How does a nanobody grip a site where greasy side chains are interspersed with charges and backbone groups that need hydrogen-bond partners? That was the problem posed by the loops and strands of a NUDIX domain-containing protein from a Nocardioidaceae bacterium. Every structure and outcome here was computed, with no binding measured.

Target sequence: MNTEILLTEMSTRTPMPGSWNLPGGGIDHGEHPRDAVVREVYEETGLRITPGPIIDVSSTHFTGMRHDGLVEDFHGLHVVYEATLLPESMGVTPQVLELDSSTERAEWILLSRARSLKLLAAAAHALASIK

Starting nanobody: QVQLVEYGGGSVQAGGYLRLSCVASGSIFRLFARGWYRQAPGKERELVASIMFPELIFYADSVKGRFTISRDNAKNTVYLQMNSLKPEDTAVYYCAAFPDDNFLFAYWGQGTQVTVSS

Structure prediction before any mutation:
């Protein structure tokens, strides 16, 4: 059984070029999280998905100073979905569609090889939960 | 609020060394990544080195083998040891902190000048 996981490699626009994560990203103002994950996965991988159940929710809260000196009070929520490929994406090679992206490439990676990659926390956690 | 302050900049002869530190203060609950960037006159700011919890480290090719990033979590401080300095390392060095693991936001220090004379 050759099980694969879809991962995205970070680009030089991030502080961790060459590390790998789950596809995903931020929710735009007014956007439902289910719509955001569909959009972000498409932008980063070119694949179309149907979001399934929420499998995790986490919260991050901090106050800080931006590059331009503006002080922000930020509260972030992370929602993790299970997802399934839509039929039109079956057998399609992933491609990063967004120009100047934080994502360098997207690939289906055998689980055995994925365990040796430099993984960001979300990807490492997901991979560890798969036996 | 998170505040970052860089220390340790200065002038040094080529071949010398400097150690930068970046102290984070304020209401810091978690910082997933810390990084050092630099900006030379007339150039864009570039990533030099970064460190992410628990053990991920990145170095730009131009500094590999010469620079070492490290951290002291008890002091909320990140260090950049810069050895074998070259004139092309001359820049303002900025530290950055990334509170989320998708790097949606970055917080920056004011910068410290590093000048390497030939």
């Amino acid at each position: 059984m050759n099980t694969e996981i879809l991962l995205t490699e970070m680009s030089t626009r991030t502080p961790m070029p060459g590390s790998w994560n789950l596809p995903g990203g931020g929710i735009d103002h007014g956007e439902h999280p289910r719509d955001a994950v569909v959009r972000e996965v498409y932008e980063e991988t070119g694949l179309r998905i149907t979001p399934g159940p929420i499998i995790d929710v986490s919260s991050t809260h901090f106050t800080g100073m931006r590059h331009d000196g503006l002080v922000e009070d930020f509260h972030g929520l992370h929602v993790v979905y299970e997802a399934t490929l839509l039929p039109e994406s079956m057998g399609v090679t992933p491609q990063v569609l967004e120009l100047d992206s934080s994502t360098e490439r997207a690939e289906w990676i055998l689980l055995s090889r994925a365990r040796s990659l430099k993984l960001l926390a979300a990807a490492a956690h997901a991979l560890a939960s798969i036996k | 609020q998170v505040q970052l302050v860089e220390y340790g900049g200065g002038s040094v002869q080529a071949g010398g060394y400097l150690r930068l530190s970046c102290v984070a203060s304020g209401s810091i609950f978690r910082l997933f990544a810390r990084g050092w960037y630099r900006q030379a006159p007339g150039k864009e700011r570039e990533l030099v080195a970064s460190i992410m919890f628990p053990e991920l480290i990145f170095y730009a090719d131009s500094v590999k083998g010469r620079f070492t990033i490290s951290r002291d979590n008890a002091k909320n401080t990140v260090y950049l040891q810069m050895n074998s300095l070259k004139p092309e390392d001359t820049a303002v060095y900025y530290c950055a902190a990334f509170p989320d693991d998708n790097f949606l936001f970055a917080y920056w220090g004011q910068g410290t000048q590093v000048t390497v004379s030939s």

Numbering runs sequentially along each chain, not by an antibody scheme. Initially, the binder's CDR2 and Phe103 met the target loop around Pro15, while other CDR3 residues lay against target Phe62 and Phe74. Each candidate added swaps to the current lead, the best binder so far, and was compared with it.

The first candidate, P54N, F58Y and D101A, was predicted to be damaging. Binder Phe58 had rested on target Pro17, and Asp101 had grazed target His78. No reliable pose emerged, leaving the cause unclear.

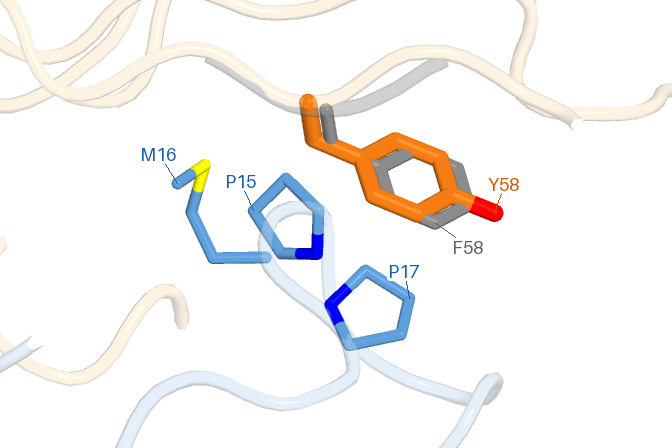
F58Y near target Pro15, Met16 and Pro17, with the old side chain gray, the new orange and the target blue. In every panel, a dashed line is a polar contact in that particular model; the text follows the consensus of the predictions, so the two can differ.

With L56F and D101N, the modelled interface deteriorated. Binder Leu56 had lain against target Met16 and Lys118, but this candidate could not be placed with confidence. Both candidates so far had removed the binder's Asp101, hinting that its carboxylate mattered.

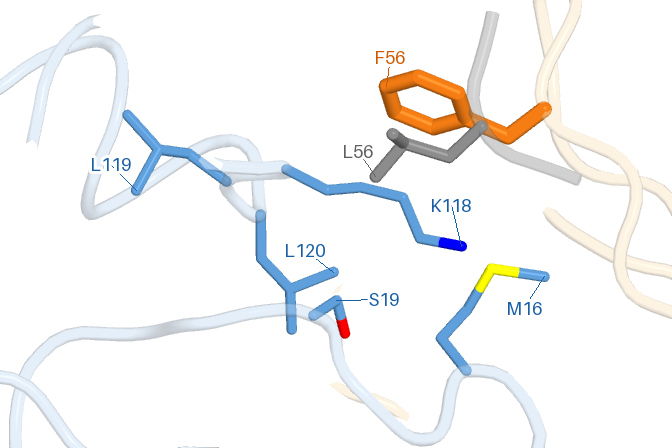
L56F beside target Met16, Ser19 and Lys118.

S27G, L56T, F58L and A106G were predicted to be tolerated. The pose moved: binder Thr56 made no lasting contact, and position 58 traded target Pro17 for Met16. A new hydrogen bond from binder Tyr37 to target Thr14's backbone may have offset the losses. The starting design remained the current lead.

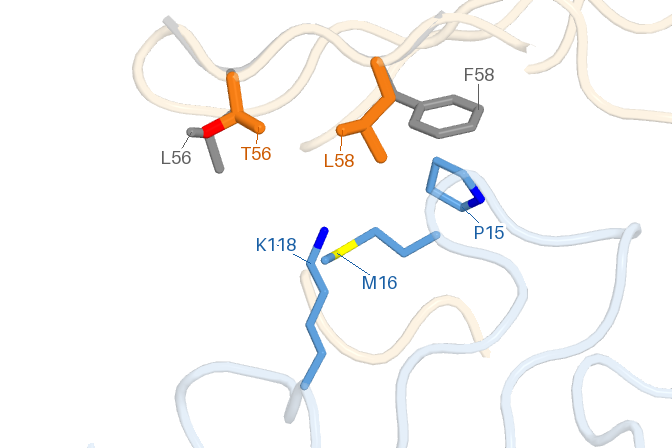
F58L and L56T near target Pro15, Met16 and Lys118, with the old binder laid onto the new pose.

After F32N, N102V, L104Y and F105L, the modelled interface improved, and all four were carried forward. Binder Val102 settled against target Phe74, whereas asparagine had made only glancing contacts elsewhere. Binder Leu105 kept its predecessor's contact with that ring, and Tyr104 brushed it. More nonpolar cover around the ring plausibly helped, though no swap was isolated.

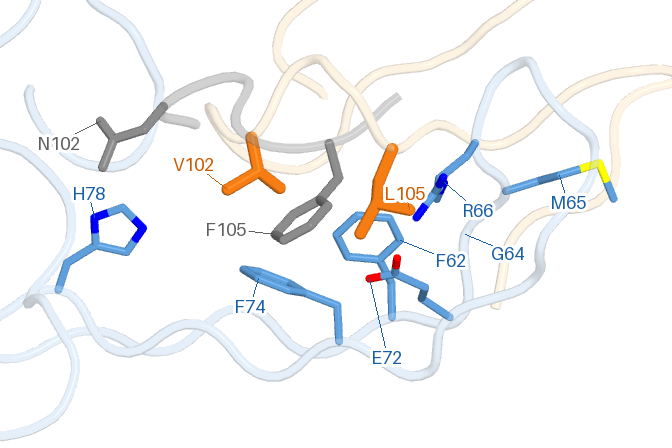
F105L and N102V among target Phe62, Phe74 and His78.

S50N, D100Y, Y104H and Y107R were predicted to be severely damaging, leaving no dependable pose. Binder Ser50 had hydrogen-bonded to target Pro15's backbone and Asp100 to target His78, while Tyr107 leaned on target Phe62. Larger replacements may have disrupted those bonds.

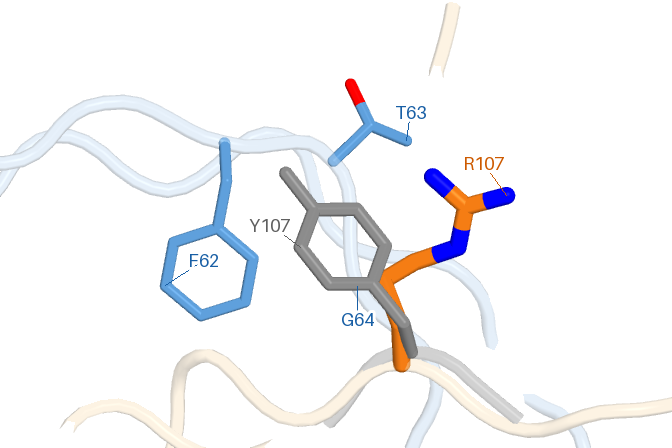
Y107R near target Phe62, Thr63 and Gly64, with the variant laid onto the earlier pose.

N32R, A33G, L56G and Y104L left the modelled interface about as good, and were not kept. Binder Gly56 had no side chain to reach target Ser19 and Lys118 as leucine had. The binder repositioned, and a hydrogen bond from its Tyr107 to target Glu72 perhaps helped compensate.

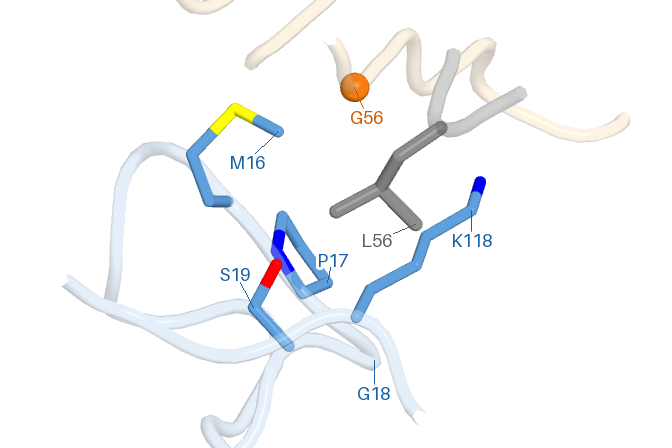
L56G beside target Met16, Ser19 and Lys118.

The pair P54N and P99N was predicted to be advantageous and joined the current lead. Binder Asn99 retained proline's contact with target Phe62, and Asn54 only skimmed target Leu119. In an altered pose, binder Val102 and Tyr104 reached target Phe62, and Ile57 gained a backbone hydrogen bond to target Lys118. Removing rigid prolines may have let the loops settle.

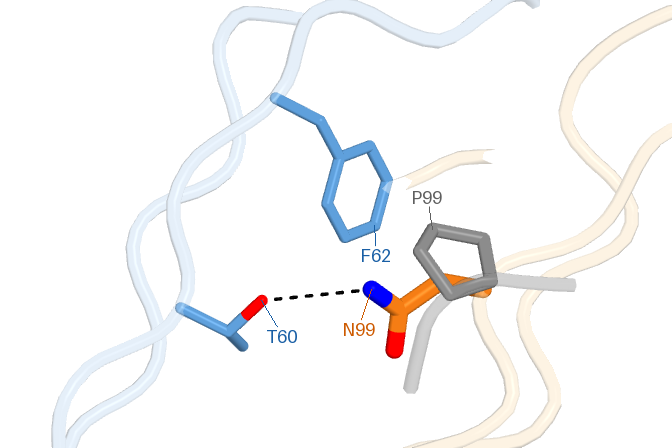
P99N next to target Thr60 and Phe62.

With R30S, L56H and F103Y, the modelled interface deteriorated. Binder Ser30 gained a hydrogen bond to target His61's backbone, and Tyr103 kept phenylalanine's partners. However, position 56 lost target Met16, and binder Tyr104 lost target Phe62 and Glu72, which may have outweighed the gains.

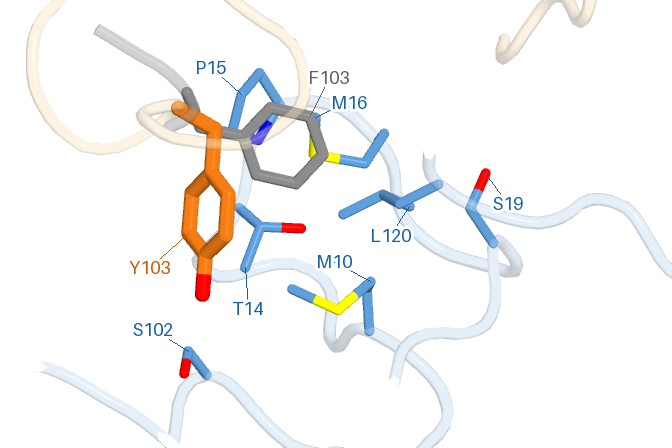
F103Y among target Met10, Thr14, Pro15, Met16 and Leu120.

F29H, R30P, N99F and Y107F made the modelled interface deteriorate sharply. Both new phenylalanines touched target Phe62, but position 107 lost its hydrogen bond to target Thr63's backbone. The pose also changed, taking binder Val102 off target Phe62 and Phe74. Added bulk may have displaced a better fit.

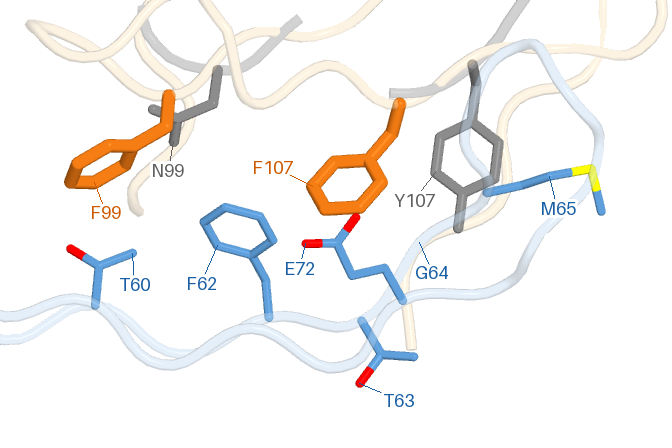
Y107F and N99F along target Thr60, Phe62 and Thr63.

Next came R30F, F98N and F103Y, predicted to be strongly damaging. Binder Phe98 and Phe103 had both pressed against target Pro15, and aromatic faces suit proline rings. Polar Asn98 may have broken that arrangement, though there was no trustworthy pose to check.

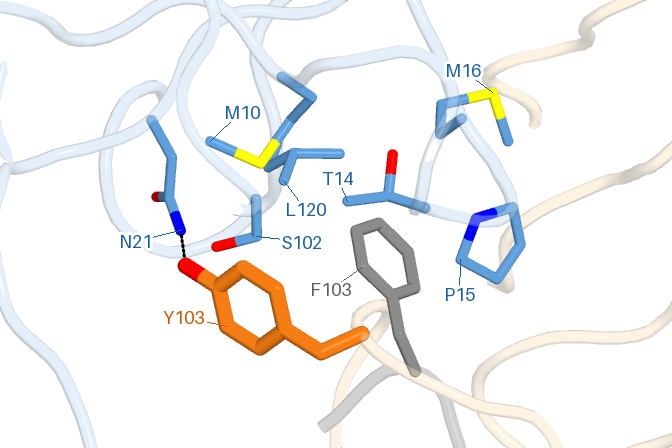
F103Y near target Thr14, Pro15 and Met16.

R30Y, L31R and F58Y were predicted to be damaging. Binder Tyr58 kept target Pro17 and added Met16, but neither Tyr30 nor Arg31 in CDR1 found a stable partner. Target Phe62 lost the cover of binder Leu31 and Tyr104, a possible cost.

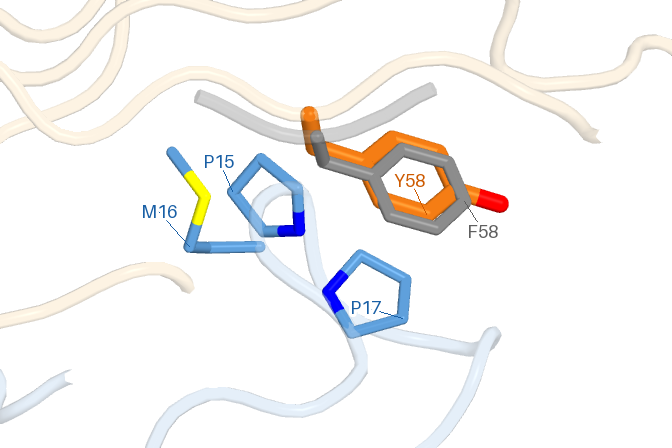
F58Y beside target Pro15, Met16 and Pro17.

Under I57T, Y104I, A106K and Y107F, the modelled interface deteriorated badly, and placement became uncertain. The replaced residues had hydrogen-bonded to target Lys118, Glu72, Met65 and Thr63, respectively. Losing both tyrosine hydroxyls may have hurt, as might crowding the backbone pairing at binder position 106 with lysine.

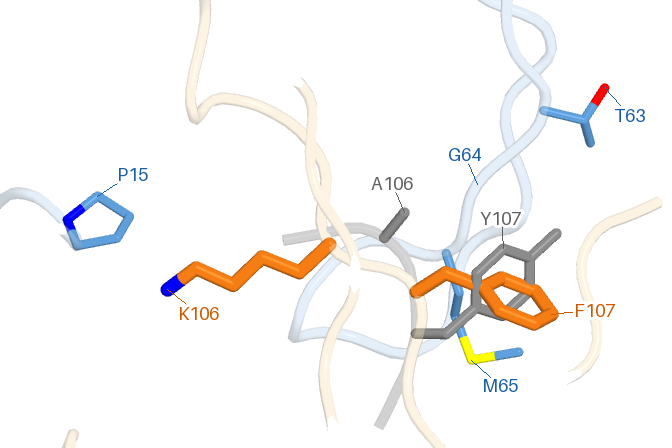
Y107F and A106K near target Thr63, Gly64 and Met65.

R30F, I57L and F103Y together were predicted to be damaging. Binder Phe30 spread over target Thr60, His61 and Phe62, but position 57 lost its bond to target Lys118, and positions 52 and 103 left target Leu120. Gains on the strand apparently did not repay losses on the loops.

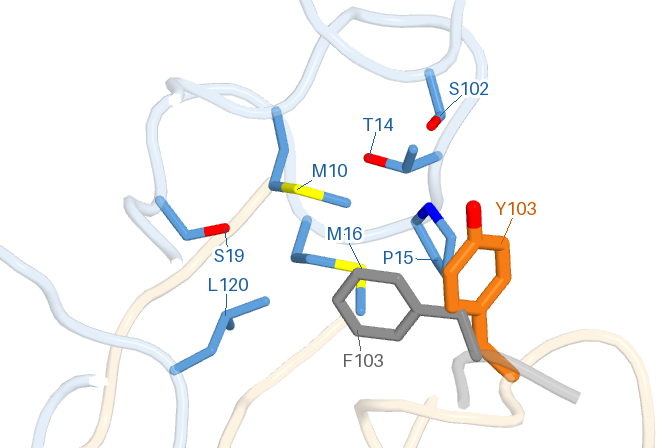
F103Y with target Met10, Pro15, Met16 and Leu120.

A candidate carrying F29Y, F58L, D101S and F103H was predicted to be highly damaging. Binder Phe103 had nestled among target Met10, Thr14, Pro15, Met16 and Leu120, a largely nonpolar patch that may suit histidine poorly. The binder's Asp101 carboxylate was also gone again. Without a credible pose, the blame could not be divided.

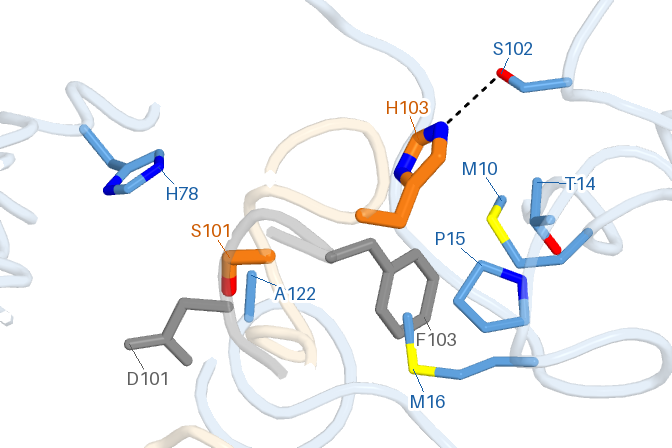
F103H and D101S near target Met10, Pro15, Met16 and His78.

With R30S, A33V and L56H, the modelled interface improved, giving a new current lead. Binder Val33 reached target Met16, which alanine had not, Ser30 met target Phe62, and His56 kept target Lys118. Binder Asp100 and Asp101 gained hydrogen bonds to target Ala121's backbone and His78, respectively. R30S and L56H had fared worse on the same parent alongside F103Y, so adding valine, keeping phenylalanine, or both likely made the difference.

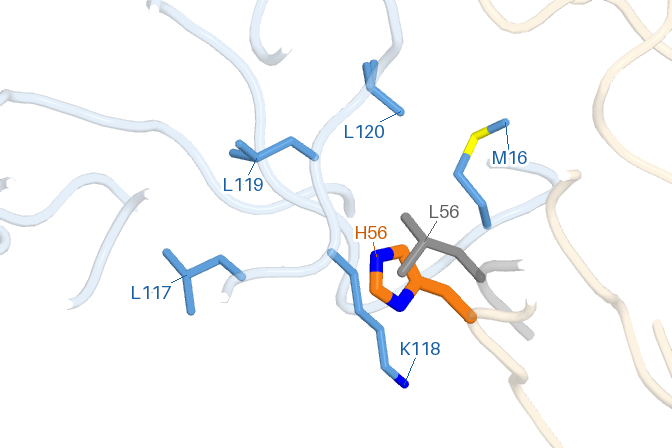
L56H beside target Met16, Lys118 and Leu120.

D100E, F103P and Y104I caused the modelled interface to deteriorate. Binder Glu100 preserved the bond to target Ala121's backbone, but Pro103 held only target Pro15, giving up Met10, Thr14 and Met16. Binder Ile104 lost tyrosine's contact with target Arg66 and its hydrogen bond to Glu72. The two missing rings seemed the likelier cause.

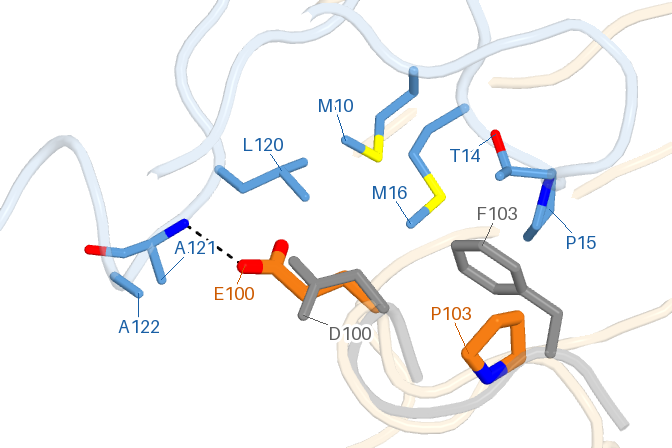
D100E and F103P near target Pro15, Met16, Leu120 and Ala121.

I57T and F103Y were predicted to be tolerated, and the current lead stood. Binder Ile57 had only grazed target Lys118 in that lead, so threonine had little to lose. Binder Tyr103 kept target Met10, Thr14, Pro15 and Met16, suggesting that earlier setbacks involving F103Y owed something to the accompanying swaps or the different parent.

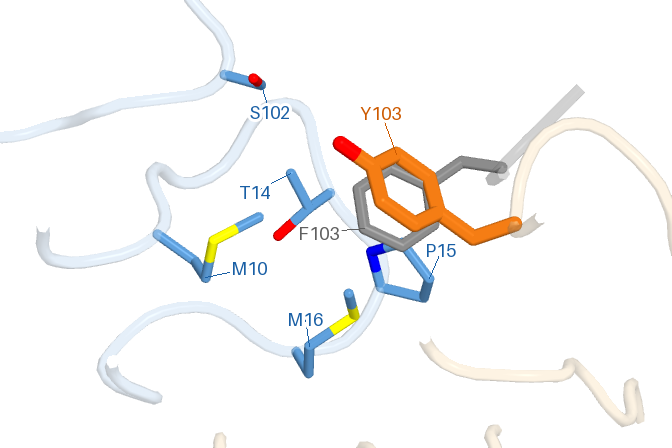
F103Y among target Met10, Thr14, Pro15 and Met16.

The best design overall combined R30S, F32N, A33V, P54N, L56H, P99N, N102V, L104Y and F105L. Its interface was modelled with confidence and predicted to be far better than the starting one.

Final nanobody: QVQLVEYGGGSVQAGGYLRLSCVASGSIFSLNVRGWYRQAPGKERELVASIMFNEHIFYADSVKGRFTISRDNAKNTVYLQMNSLKPEDTAVYYCAAFNDDVFYLAYWGQGTQVTVSS

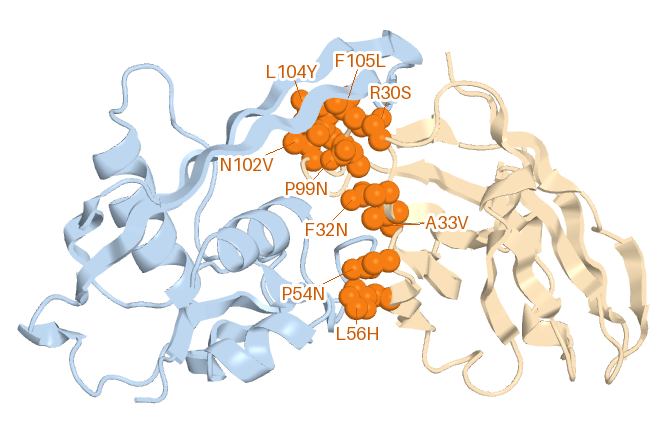
The final complex, with the target pale blue, the binder pale orange and side chains that differ from the start as orange spheres.

On the target loop from Pro15 to Pro17, the predictions favored nonpolar cover from binder Val33, Leu47, Met52, Phe58, Phe98 and Phe103, with small Ser50 bonding to the backbone. Binder position 103 appeared to need a large aromatic ring, either phenylalanine or, in the final setting, tyrosine. Over target Phe62 and Phe74, the favored design placed aliphatic Val102 and Leu105, with modestly sized Ser30 and Asn99 also meeting Phe62.

Around those patches, the predictions favored specific polar partners: binder Asp100 for target Ala121's backbone, Asp101 for target His78, Tyr104 for target Glu72 and Tyr107 for target Thr63, plus backbone pairing between binder Ala106 and target Met65. They argued against removing Asp101 or both tyrosine hydroxyls, putting asparagine at 98 or histidine or proline at 103, and adding aromatic bulk at 30, 99 or 100. Since the swaps always came in groups, each of these preferences remains an inference.